# An antibody Fv against the 8.4 kDa cro protein

A tryptophan marks the chosen site on the 8.4 kDa cro protein. It sits in a helix, with arginines, an aspartate and the protein's C-terminal tail nearby. Computation, not measurement, supplies every structure here and every verdict on whether binding strengthens, weakens or holds.

Target sequence: MTSIAPPLPDASATTIEALIQDCGGVSVVARALKLSRQSVWEWLERGRLPWSELDGRTQYAPVLAGMQRELSLSVDDIRRIGLTI

Starting Fv: VH: QVQLQESGPGLVKPSETLSLTCTVSGYSISGGGAWGWIRQPPGKGLEWIGSILNFGPTVYNPSLKTRVTISVDTSKNQFSLKLSSVTAADTAVYYCARIHSLSEDPEDGDSPAIDIWGQGTMVTVSS VL: QSALTQPPSASGSPGQSVTISCTGTSSDIGGYNYVSWYQQHPGKAPKLMIYEDSKRASGVPDRFSGSKSGNTASLTVSGLQAEDEADYYCSSEAGNALLVFGGGTKLTVL

The two are predicted to dock like this:
Amino acid sequence: MTSIAPPLPDASATTIEALIQDCGGVSVVARALKLSRQSVWEWLERGRLPWSELDGRTQYAPVLAGMQRELSLSVDDIRRIGLTI
Amino acid sequence: QVQLQESGPGLVKPSETLSLTCTVSGYSISGGGAWGWIRQPPGKGLEWIGSILNFGPTVYNPSLKTRVTISVDTSKNQFSLKLSSVTAADTAVYYCARIHSLSEDPEDGDSPAIDIWGQGTMVTVSS
Amino acid sequence: QSALTQPPSASGSPGQSVTISCTGTSSDIGGYNYVSWYQQHPGKAPKLMIYEDSKRASGVPDRFSGSKSGNTASLTVSGLQAEDEADYYCSSEAGNALLVFGGGTKLTVL
């Protein structure tokens, strides 16, 4: 009989909204990244980080990774949120 | 200027693997952008096949996902398409392309566009 | 992902305006996803004309304009010229980095 550890959360189960809330909310994240609150809110609406992050122009995910309070997603996990990979 | 050029066999036998390479010149493939393949059967519309994102993972058209592999070779500044188990329905012009967020303002960075296209290469699947 | 619906053809006389529609769903165009438009002349690769719903790509004349309302995007070509005779494709994202195209519209200049 094999011991079954609880499955670790994966990026497909975590939403952008859950990540942003764990990082302190829309306003805190917007300040940290020097973005408007509207820009961060639009990520929540699209369910993913912006295309500038997906195409490598920006490095938001490393900053978000360091801001997590209870989550422990990696940079790559954060970039994968909302993608069908 | 940035140019994309497709290369590979123009004729592929049914059930074999279609294999194409896109060579990027005037721009480092690792310097930014997502890189993708689009095809167009003769007389028909455009169909996106898949893209490889800047940080490594690929996203594929669900209708093709089980047969498609896109990969990158940064040392040659190339990316490639493999499409397995081809049939006559896979006969098309194949384009490689760059998908890129075009706004210069990071606040407006969520508008992907296919801003650079290769010239296209015809691949015929025939016995 | 969902197909985007375009009329298969459109036509106009030189100097007139023609509007080409592109209709999707709440999971693509209506889901805060931007629309881009491509022009393709026979035997040539597509060329980006419009991105971010309404912004013209470099070198595109201002007689090409884009707009979006709800689930529908529109490309308007004003001051129609013979060289505008081409196929036009819309494209959007399904919100997960998956791209989709419309079926294409053949624009004829009469």
């Amino acid at each position: 009989m094999t011991s079954i550890a609880p499955p670790l959360p994966d990026a497909s189960a975590t939403t952008i909204e859950a990540l942003i809330q764990d990082c302190g909310g829309v306003s805190v994240v917007a300040r940290a990244l020097k973005l408007s609150r509207q820009s961060v809110w639009e990520w929540l609406e699209r369910g993913r980080l912006p295309w500038s992050e997906l195409d490598g122009r920006t490095q938001y995910a490393p900053v978000l990774a360091g801001m997590q309070r209870e989550l422990s997603l990696s940079v790559d996990d954060i970039r994968r949120i909302g993608l069908t990979i | 200027q940035v140019q994309l050029q497709e290369s590979g066999p123009g004729l592929v036998k049914p059930s074999e693997t279609l294999s194409l390479t896109c060579t990027v010149s005037g721009y480092s493939i690792s310097g930014g952008g997502a890189w993708g393949w689009i095809r167009q059967p003769p007389g028909k519309g455009l169909e996106w096949i898949g893209s490889i994102l800047n940080f490594g993972p690929t996203v594929y058209n669900p209708s093709l996902k089980t047969r498609v592999t896109i990969s990158v070779d940064t040392s040659k500044n190339q990316f490639s398409l493999k499409l397995s188990s081809v049939t006559a329905a896979d006969t098309a012009v194949y384009y490689c392309a760059r998908i890129h967020s075009l706004s210069e303002d990071p606040e407006d960075g969520d508008s992907p566009a296919i801003d650079i296209w290769g010239q296209g290469t015809m691949v015929t699947v025939s016995s | 992902q969902s197909a985007l619906t375009q009329p298969p053809s459109a036509s106009g006389s030189p100097g007139q305006s023609v509007t080409i529609s592109c209709t999707g769903t709440s999971s693509d165009i209506g889901g805060y996803n931007y629309v881009s438009w491509y022009q393709q002349h026979p035997g040539k690769a597509p060329k980006l004309m419009i991105y971010e719903d309404s912004k013209r790509a470099s070198g595109v004349p201002d007689r090409f304009s884009g707009s979006k309302s709800g689930n529908t995007a529109s490309l308007t070509v004003s001051g129609l010229q013979a060289e505008d005779e081409a196929d036009y494709y819309c494209s959007s994202e399904a919100g997960n980095a998956l791209l989709v195209f419309g079926g294409g519209t053949k624009l004829t200049v009469l």

Numbering runs sequentially along each chain. Antibody residues are marked VH or VL, and unmarked residues belong to the target. Each round modifies the parent, meaning the best design so far.

## Around Trp51 and Asp55

Round 1 changes VH valine 59 to histidine and VH isoleucine 99 to tryptophan. The valine, in CDR-H2, grazes Thr84 and Ile85, while the isoleucine, in CDR-H3, rests against Trp51. Predicted affinity falls. VH His59 only brushes Thr84, and VH Trp99 finds no steady contact, perhaps because its ring is too large for the space beside Trp51.

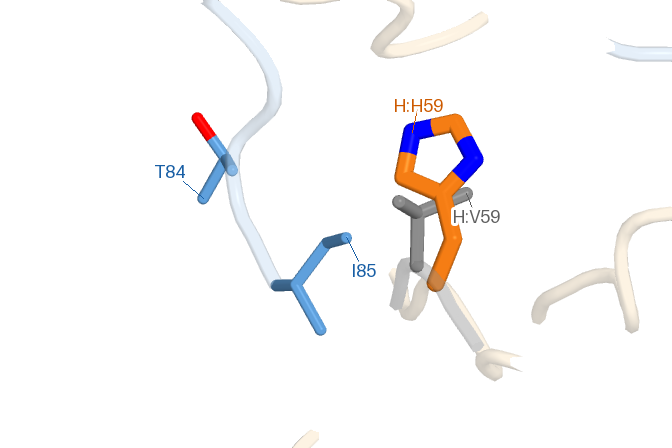
VH valine 59 to histidine beside Thr84 and Ile85, with the old side chain gray, the new one orange and target residues blue. Dashes in these pictures mark polar contacts in a single prediction; only those that persist from model to model count as bonds in the text.

Round 2 takes VH glycine 33 to proline and VH glutamate 107 to arginine. The glycine, in CDR-H1, shares a backbone hydrogen bond with Asp55. The glutamate, in CDR-H3, touches Leu35 and hydrogen-bonds to Ser36 and Ser39. The pair lowers predicted affinity. VH Pro33, which has no amide hydrogen, touches Asp55 without bonding, and VH Arg107 keeps only Leu35. Either loss could be responsible.

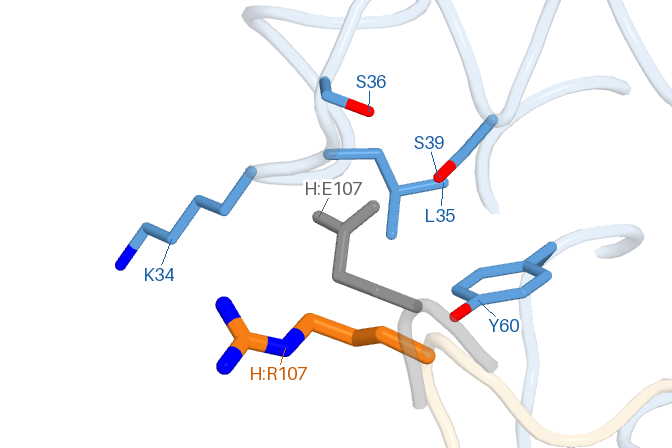
VH glutamate 107 to arginine near Leu35, Ser36 and Ser39.

Round 3 combines VH asparagine 54 to arginine with VH valine 59 to histidine. The asparagine bonds backbone to backbone with Leu54 and lies against Asp55 and Gly56, while the valine skims the tail. Predicted affinity falls sharply. Both new residues make only faint contact, and VH Phe55 loses Leu54 and Arg80, suggesting that CDR-H2 has been displaced.

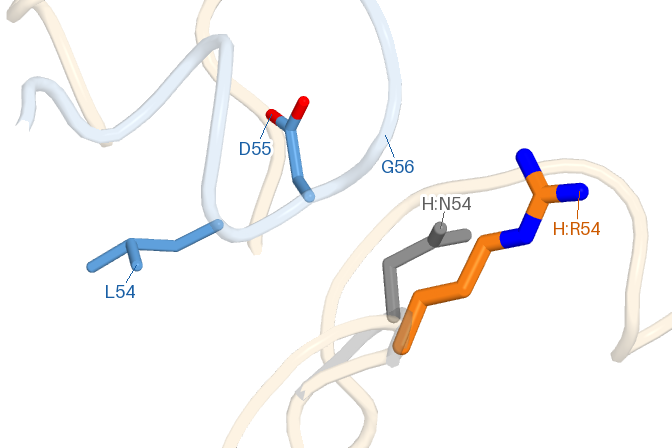
VH asparagine 54 to arginine beside Leu54, Asp55 and Gly56.

In round 4 the substitutions are VH valine 59 to isoleucine, at the fringe of the tail, and VH serine 101 to alanine, where the CDR-H3 backbone bonds to Asp55. Predicted affinity holds. VH Ile59 stays peripheral. VH Ala101 nestles against Trp51 and Ser52 and bonds through its backbone to Asp55 and Arg57, so the hydroxyl appears dispensable.

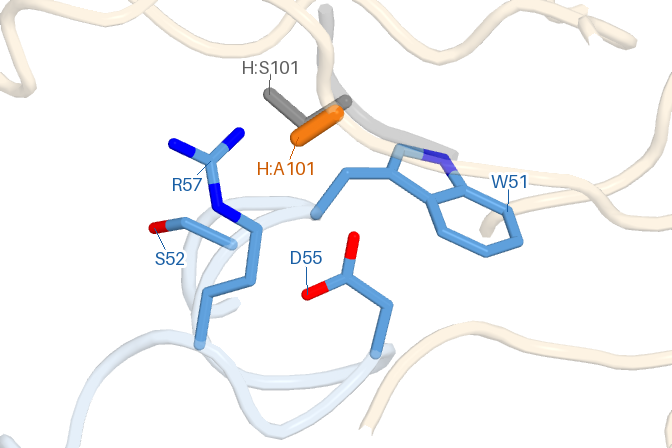
VH serine 101 to alanine among Trp51, Ser52, Asp55 and Arg57.

Round 5 changes VH glycine 33 to asparagine and VH serine 101 to proline, replacing residues whose backbones both bond to Asp55. A large fall in predicted affinity follows. VH Asn33 retains its bond, but VH Pro101 loses it and leans on Arg57 instead. Proline's constrained backbone is a plausible cause, although the asparagine may contribute.

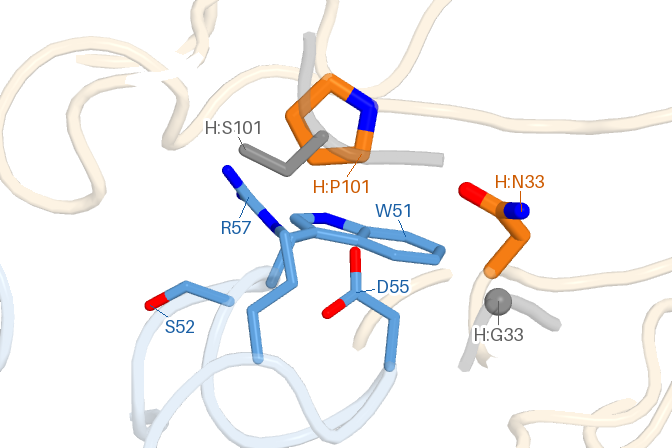
VH serine 101 to proline and VH glycine 33 to asparagine, with Trp51, Ser52, Asp55 and Arg57.

## The arginines and the tail

Round 6 pairs VH phenylalanine 55 to asparagine with VL tyrosine 32 to valine. The phenylalanine covers Leu54, Arg79 and Arg80. The tyrosine, in CDR-L1, touches Trp41 and Glu45 and bonds through its backbone to Arg46. Predicted affinity falls. VL Val32 loses Trp41 but keeps the bond, whereas VH Asn55 hardly reaches Asp76 and Arg79. The missing phenyl ring is the likelier cost, since it suits both leucine and the flat faces of arginines.

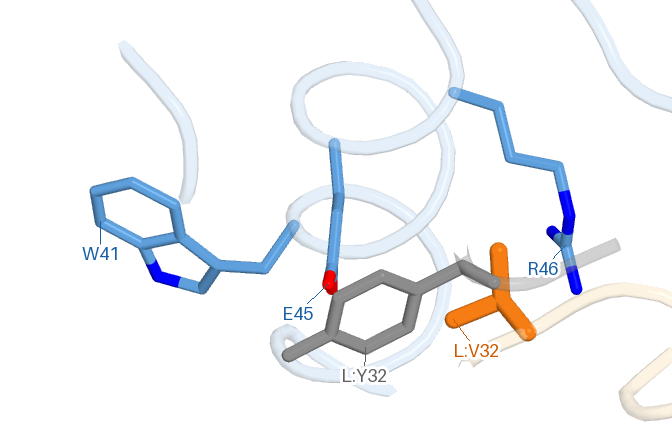
VL tyrosine 32 to valine near Trp41, Glu45 and Arg46.

Round 7 tries VH serine 101 to alanine, next to Asp55, with VH aspartate 110 to asparagine. This CDR-H3 aspartate forms salt bridges with Arg46 and Arg48, touches Pro50 and bonds to the Trp51 backbone. There is little change in predicted affinity. VH Ala101 sits as in round 4, and VH Asn110 hydrogen-bonds to Arg48 and the Trp51 backbone. These neutral bonds may be enough to replace the charge.

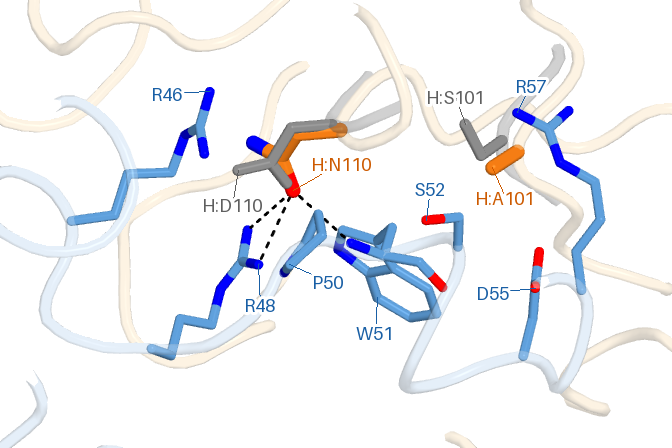
VH aspartate 110 to asparagine and VH serine 101 to alanine, with Arg46, Arg48, Trp51 and Asp55.

Round 8 brings VH glycine 33 to serine, at the backbone link to Asp55, and VL asparagine 96 to aspartate. The asparagine, in CDR-L3, touches Leu83 and bonds to Thr84. Predicted affinity goes down. Both hydrogen bonds survive, but VL Asp96 loses Leu83 and VH Phe55 loses Arg80. A charge may be unwelcome beside the leucine, or VH position 33 may need glycine's flexibility.

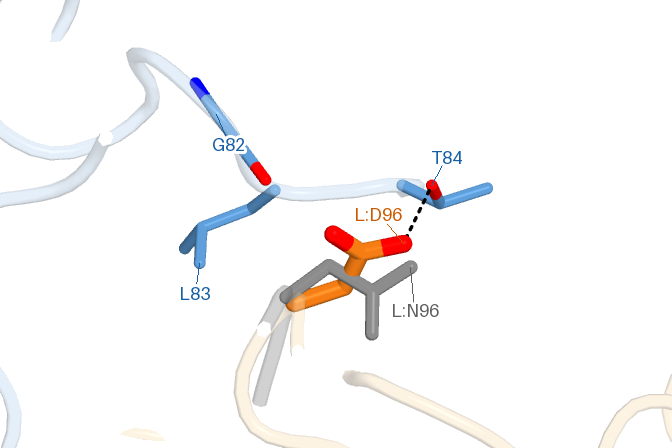
VL asparagine 96 to aspartate beside Gly82, Leu83 and Thr84.

## The heavy-chain loops along Trp51 to Arg57

Round 9 changes VH valine 59 to glutamine, near Thr84 and Ile85, and VH proline 112 to leucine, where CDR-H3 presses on Trp51. Predicted affinity falls steeply. The complex cannot be modelled reliably, so no contacts explain the result.

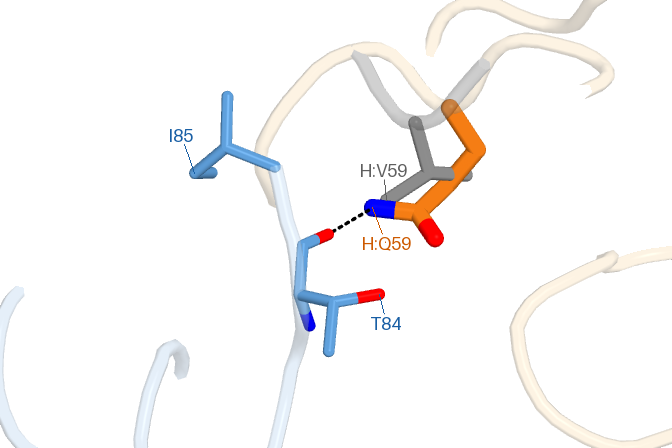
VH valine 59 to glutamine, with Thr84 and Ile85.

Round 10 takes VH serine 101 to leucine and VH proline 112 to glycine, altering contacts with Asp55 and Trp51 respectively. Again predicted affinity falls a long way, and the binding arrangement is uncertain. Both this round and round 9 remove the proline, hinting that it shapes CDR-H3, though leucine may also crowd VH position 101.

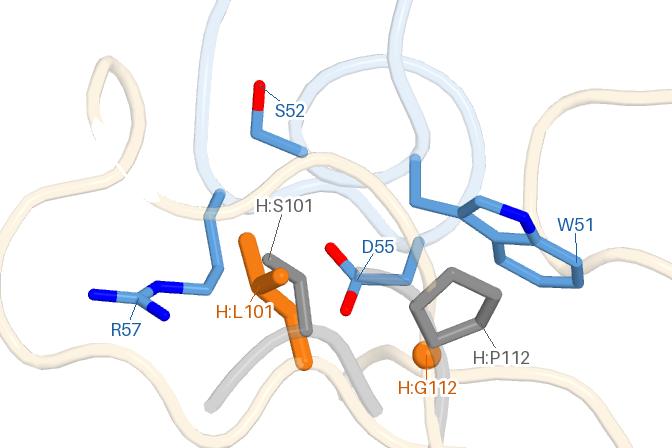
VH serine 101 to leucine and VH proline 112 to glycine, with Trp51, Ser52, Asp55 and Arg57.

Round 11 joins VH glycine 32 to proline with VH valine 59 to isoleucine. The CDR-H1 glycine scarcely meets Asp55, and the valine is similarly loose against the tail. Predicted affinity rises, and this design becomes the parent. VH Pro32 lies against Gly56 and Arg57, and VH Ser101 gains a bond to Arg57. Since VH Ile59 remains marginal and brought no gain in round 4, the proline's added surface probably matters more.

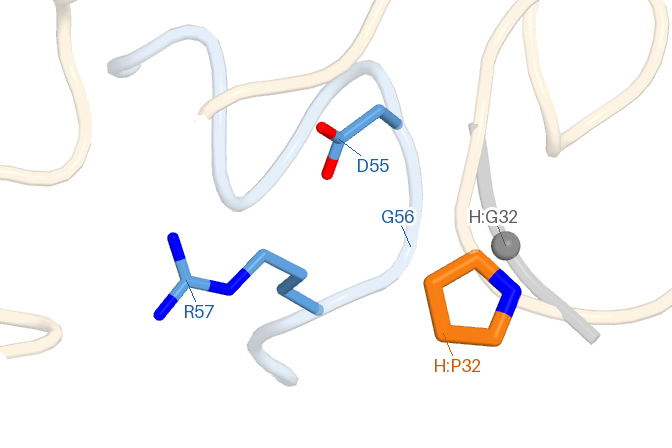
VH glycine 32 to proline beside Asp55, Gly56 and Arg57.

Round 12 changes VH histidine 100 to lysine and VH aspartate 105 to tyrosine, both in CDR-H3. In this parent the histidine bonds to Asp55 and touches Arg57, which the aspartate only skims. Predicted affinity stays level. VH Tyr105 remains at the edge, while VH Lys100 loses the bond and puts a positive charge near Arg57. The contacts do not explain why this is tolerated.

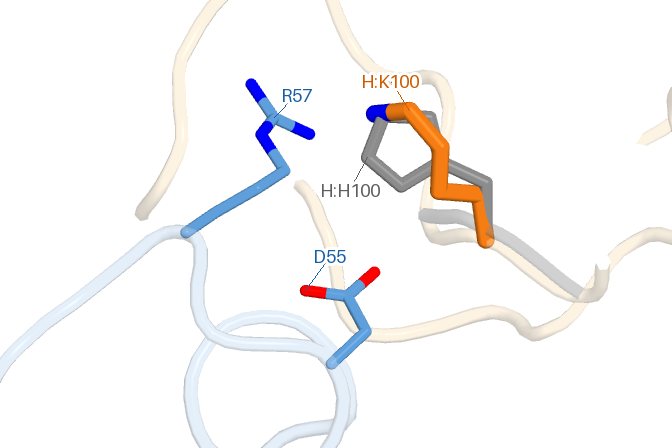
VH histidine 100 to lysine near Asp55 and Arg57.

Round 13 tests VH aspartate 110 to tyrosine and VL tyrosine 32 to phenylalanine. The aspartate pairs with Arg46 and Arg48, and the tyrosine touches Trp41 and Glu45 and bonds to Arg46. Predicted affinity is essentially unchanged. VH Tyr110 still touches Arg46 and Pro50, with backbone bonds to Arg48 and Trp51, and VL Phe32 keeps its backbone bond. As in round 7, the salt bridges seem replaceable.

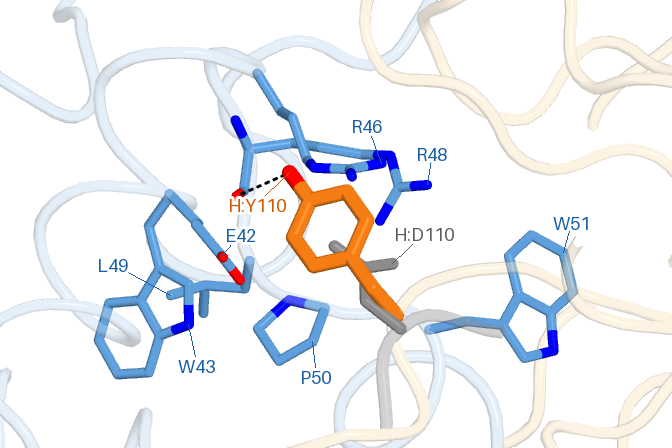
VH aspartate 110 to tyrosine near Arg46, Arg48, Pro50 and Trp51.

Round 14 makes the substitutions VH phenylalanine 55 to histidine, over Leu54, Arg79 and Arg80, and VH proline 112 to aspartate, against Trp51. The fall in predicted affinity is large. VH His55 bonds to Arg79 but loses its other partners. VH Asp112 still touches Trp51, yet VH His100 loses Asp55 and Arg57. Reduced nonpolar cover and a disturbed CDR-H3 could both contribute.

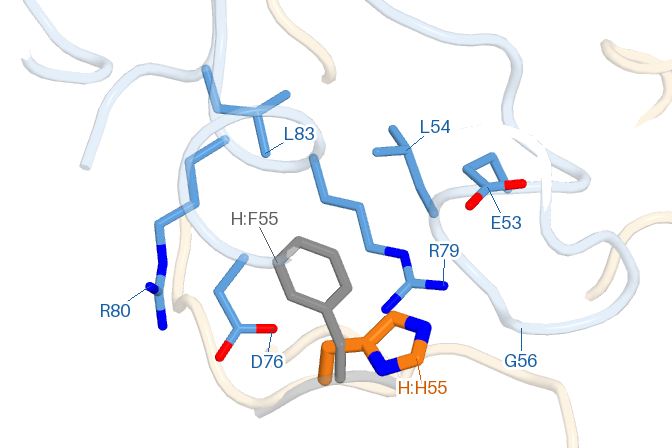
VH phenylalanine 55 to histidine near Leu54, Arg79 and Arg80.

## The flanks and the Arg57 loop

Round 15 changes VH proline 32 to valine and VH glutamate 107 to aspartate. The proline touches Gly56 and Arg57, and the glutamate now holds only Leu35 and the Ser36 backbone. Predicted affinity rises, and both substitutions carry forward. VH Val32 contacts Asp55 and Arg57, while VH Asp107 adds bonds to the Ser36 and Ser39 side chains. The shorter acid may fit these serines better, although the valine's share is unknown.

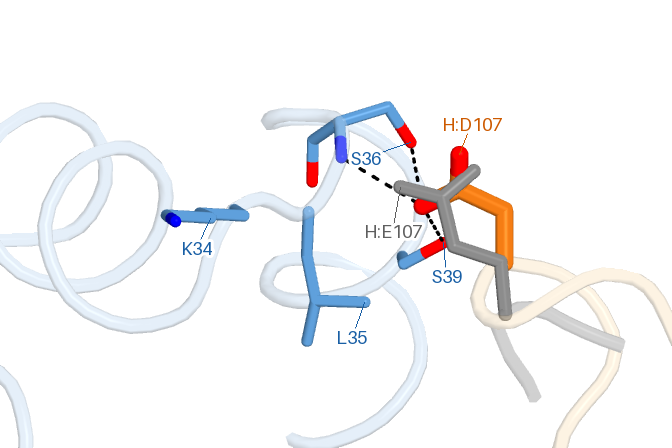
VH glutamate 107 to aspartate beside Leu35, Ser36 and Ser39.

Round 16 couples VH histidine 100 to threonine with VL asparagine 96 to glycine. The histidine bonds to Asp55, and the asparagine now only brushes Gly82, Leu83 and Thr84. With predicted affinity rising, this design becomes the parent. VH Thr100 bonds to both Asp55 and Arg57, and VL Gly96 bonds through its backbone to Thr84. VH Ile59 and framework VH Lys65 also reach Ile85. Smaller residues plausibly allow a closer approach at either spot.

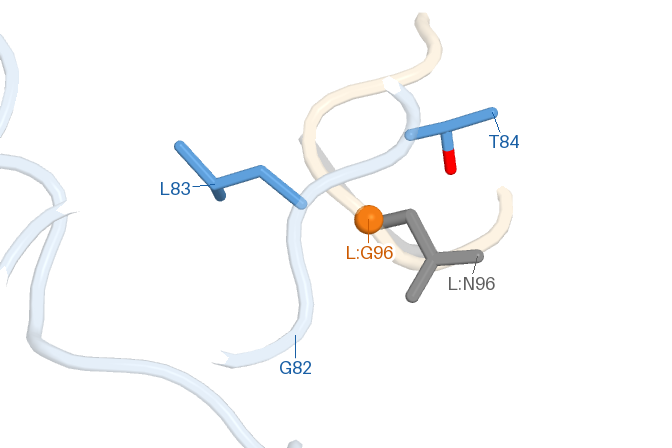
VL asparagine 96 to glycine beside Gly82, Leu83 and Thr84.

Round 17 takes VH proline 57 to asparagine and VH glycine 109 to phenylalanine. The CDR-H2 proline touches Arg80 and Ile85, and the CDR-H3 glycine shares a backbone bond with Ser52. Predicted affinity holds steady. VH Asn57 bonds to Arg80, and VH Phe109 keeps its bond while covering Ser52 and Arg57. Lost Ile85 contacts and fewer bonds from VH Asp107 may offset these gains.

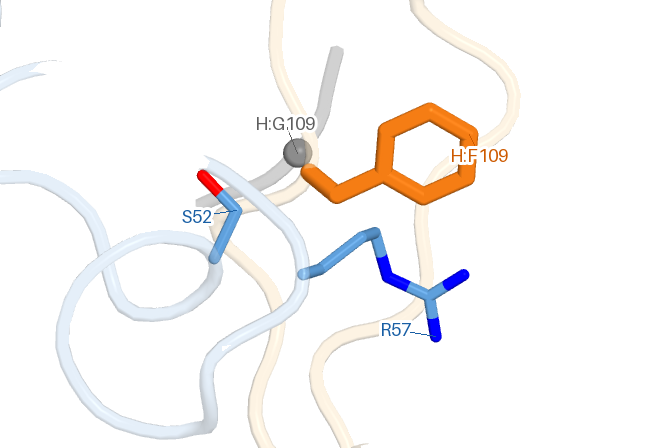
VH glycine 109 to phenylalanine near Ser52 and Arg57.

Round 18 combines VH serine 101 to alanine with VL tyrosine 32 to glycine. The serine now bonds to Asp55 and Arg57 through both backbone and side chain, while the tyrosine touches Glu45 and bonds to Arg46. Predicted affinity hardly moves. The side-chain bonds and the Glu45 contact disappear, but the backbone bonds remain, suggesting that they do the useful work at both positions.

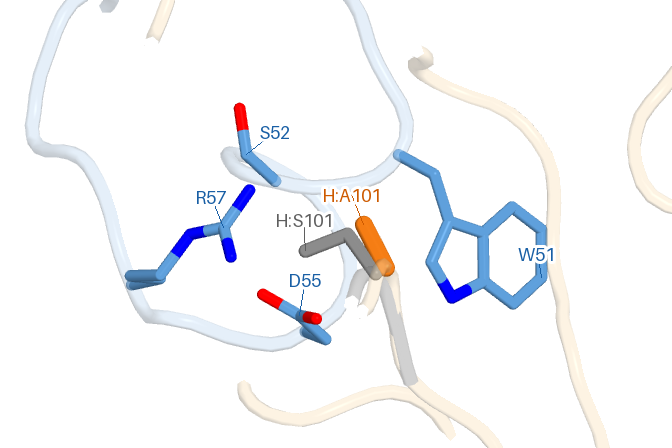
VH serine 101 to alanine with Trp51, Ser52, Asp55 and Arg57.

## The whole interface

The best design comes from round 16, with predicted affinity far above the start and a confidently modelled interface. It carries VH Val32, VH Ile59, VH Thr100, VH Asp107 and VL Gly96.

Final Fv: VH: QVQLQESGPGLVKPSETLSLTCTVSGYSISGVGAWGWIRQPPGKGLEWIGSILNFGPTIYNPSLKTRVTISVDTSKNQFSLKLSSVTAADTAVYYCARITSLSEDPDDGDSPAIDIWGQGTMVTVSS VL: QSALTQPPSASGSPGQSVTISCTGTSSDIGGYNYVSWYQQHPGKAPKLMIYEDSKRASGVPDRFSGSKSGNTASLTVSGLQAEDEADYYCSSEAGGALLVFGGGTKLTVL

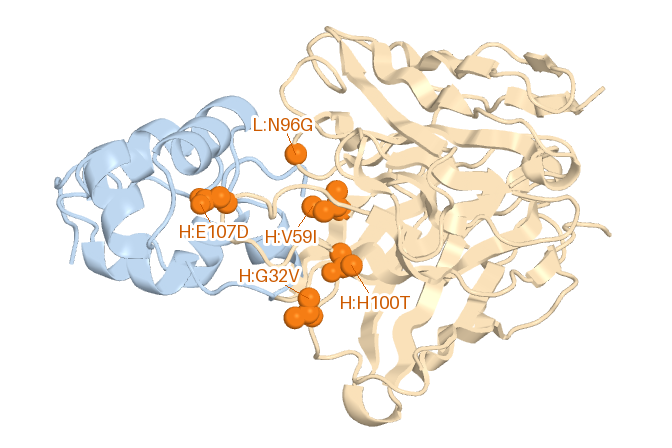
The final complex, with the target pale blue, the binder pale orange and side chains that differ from the start as orange spheres.

Because substitutions came in pairs, preferences at single positions remain inferences. The predictions favor nonpolar cover for Trp51, including VH Ile99 and VH Pro112, and VH Phe55 against Leu54 and Arg79. Along Leu54 to Arg57, they favor backbone bonds from VH Gly33, VH Asn54 and a small serine or alanine at VH position 101, with VH Val32 and VH Thr100 alongside.

On the flanks, they favor a short acid at VH position 107 for Ser36 and Ser39, and VL Gly96 and a branched nonpolar residue at VH position 59 for the tail. VH position 110 and VL position 32 tolerate varied side chains while their hydrogen bonds persist.

The predictions argue against replacing VH Gly33, VH Phe55 or VH Pro112, and against proline or leucine at VH position 101. They also disfavor tryptophan at VH position 99, arginine at VH positions 54 and 107, polar residues at VH position 59 and aspartate at VL position 96.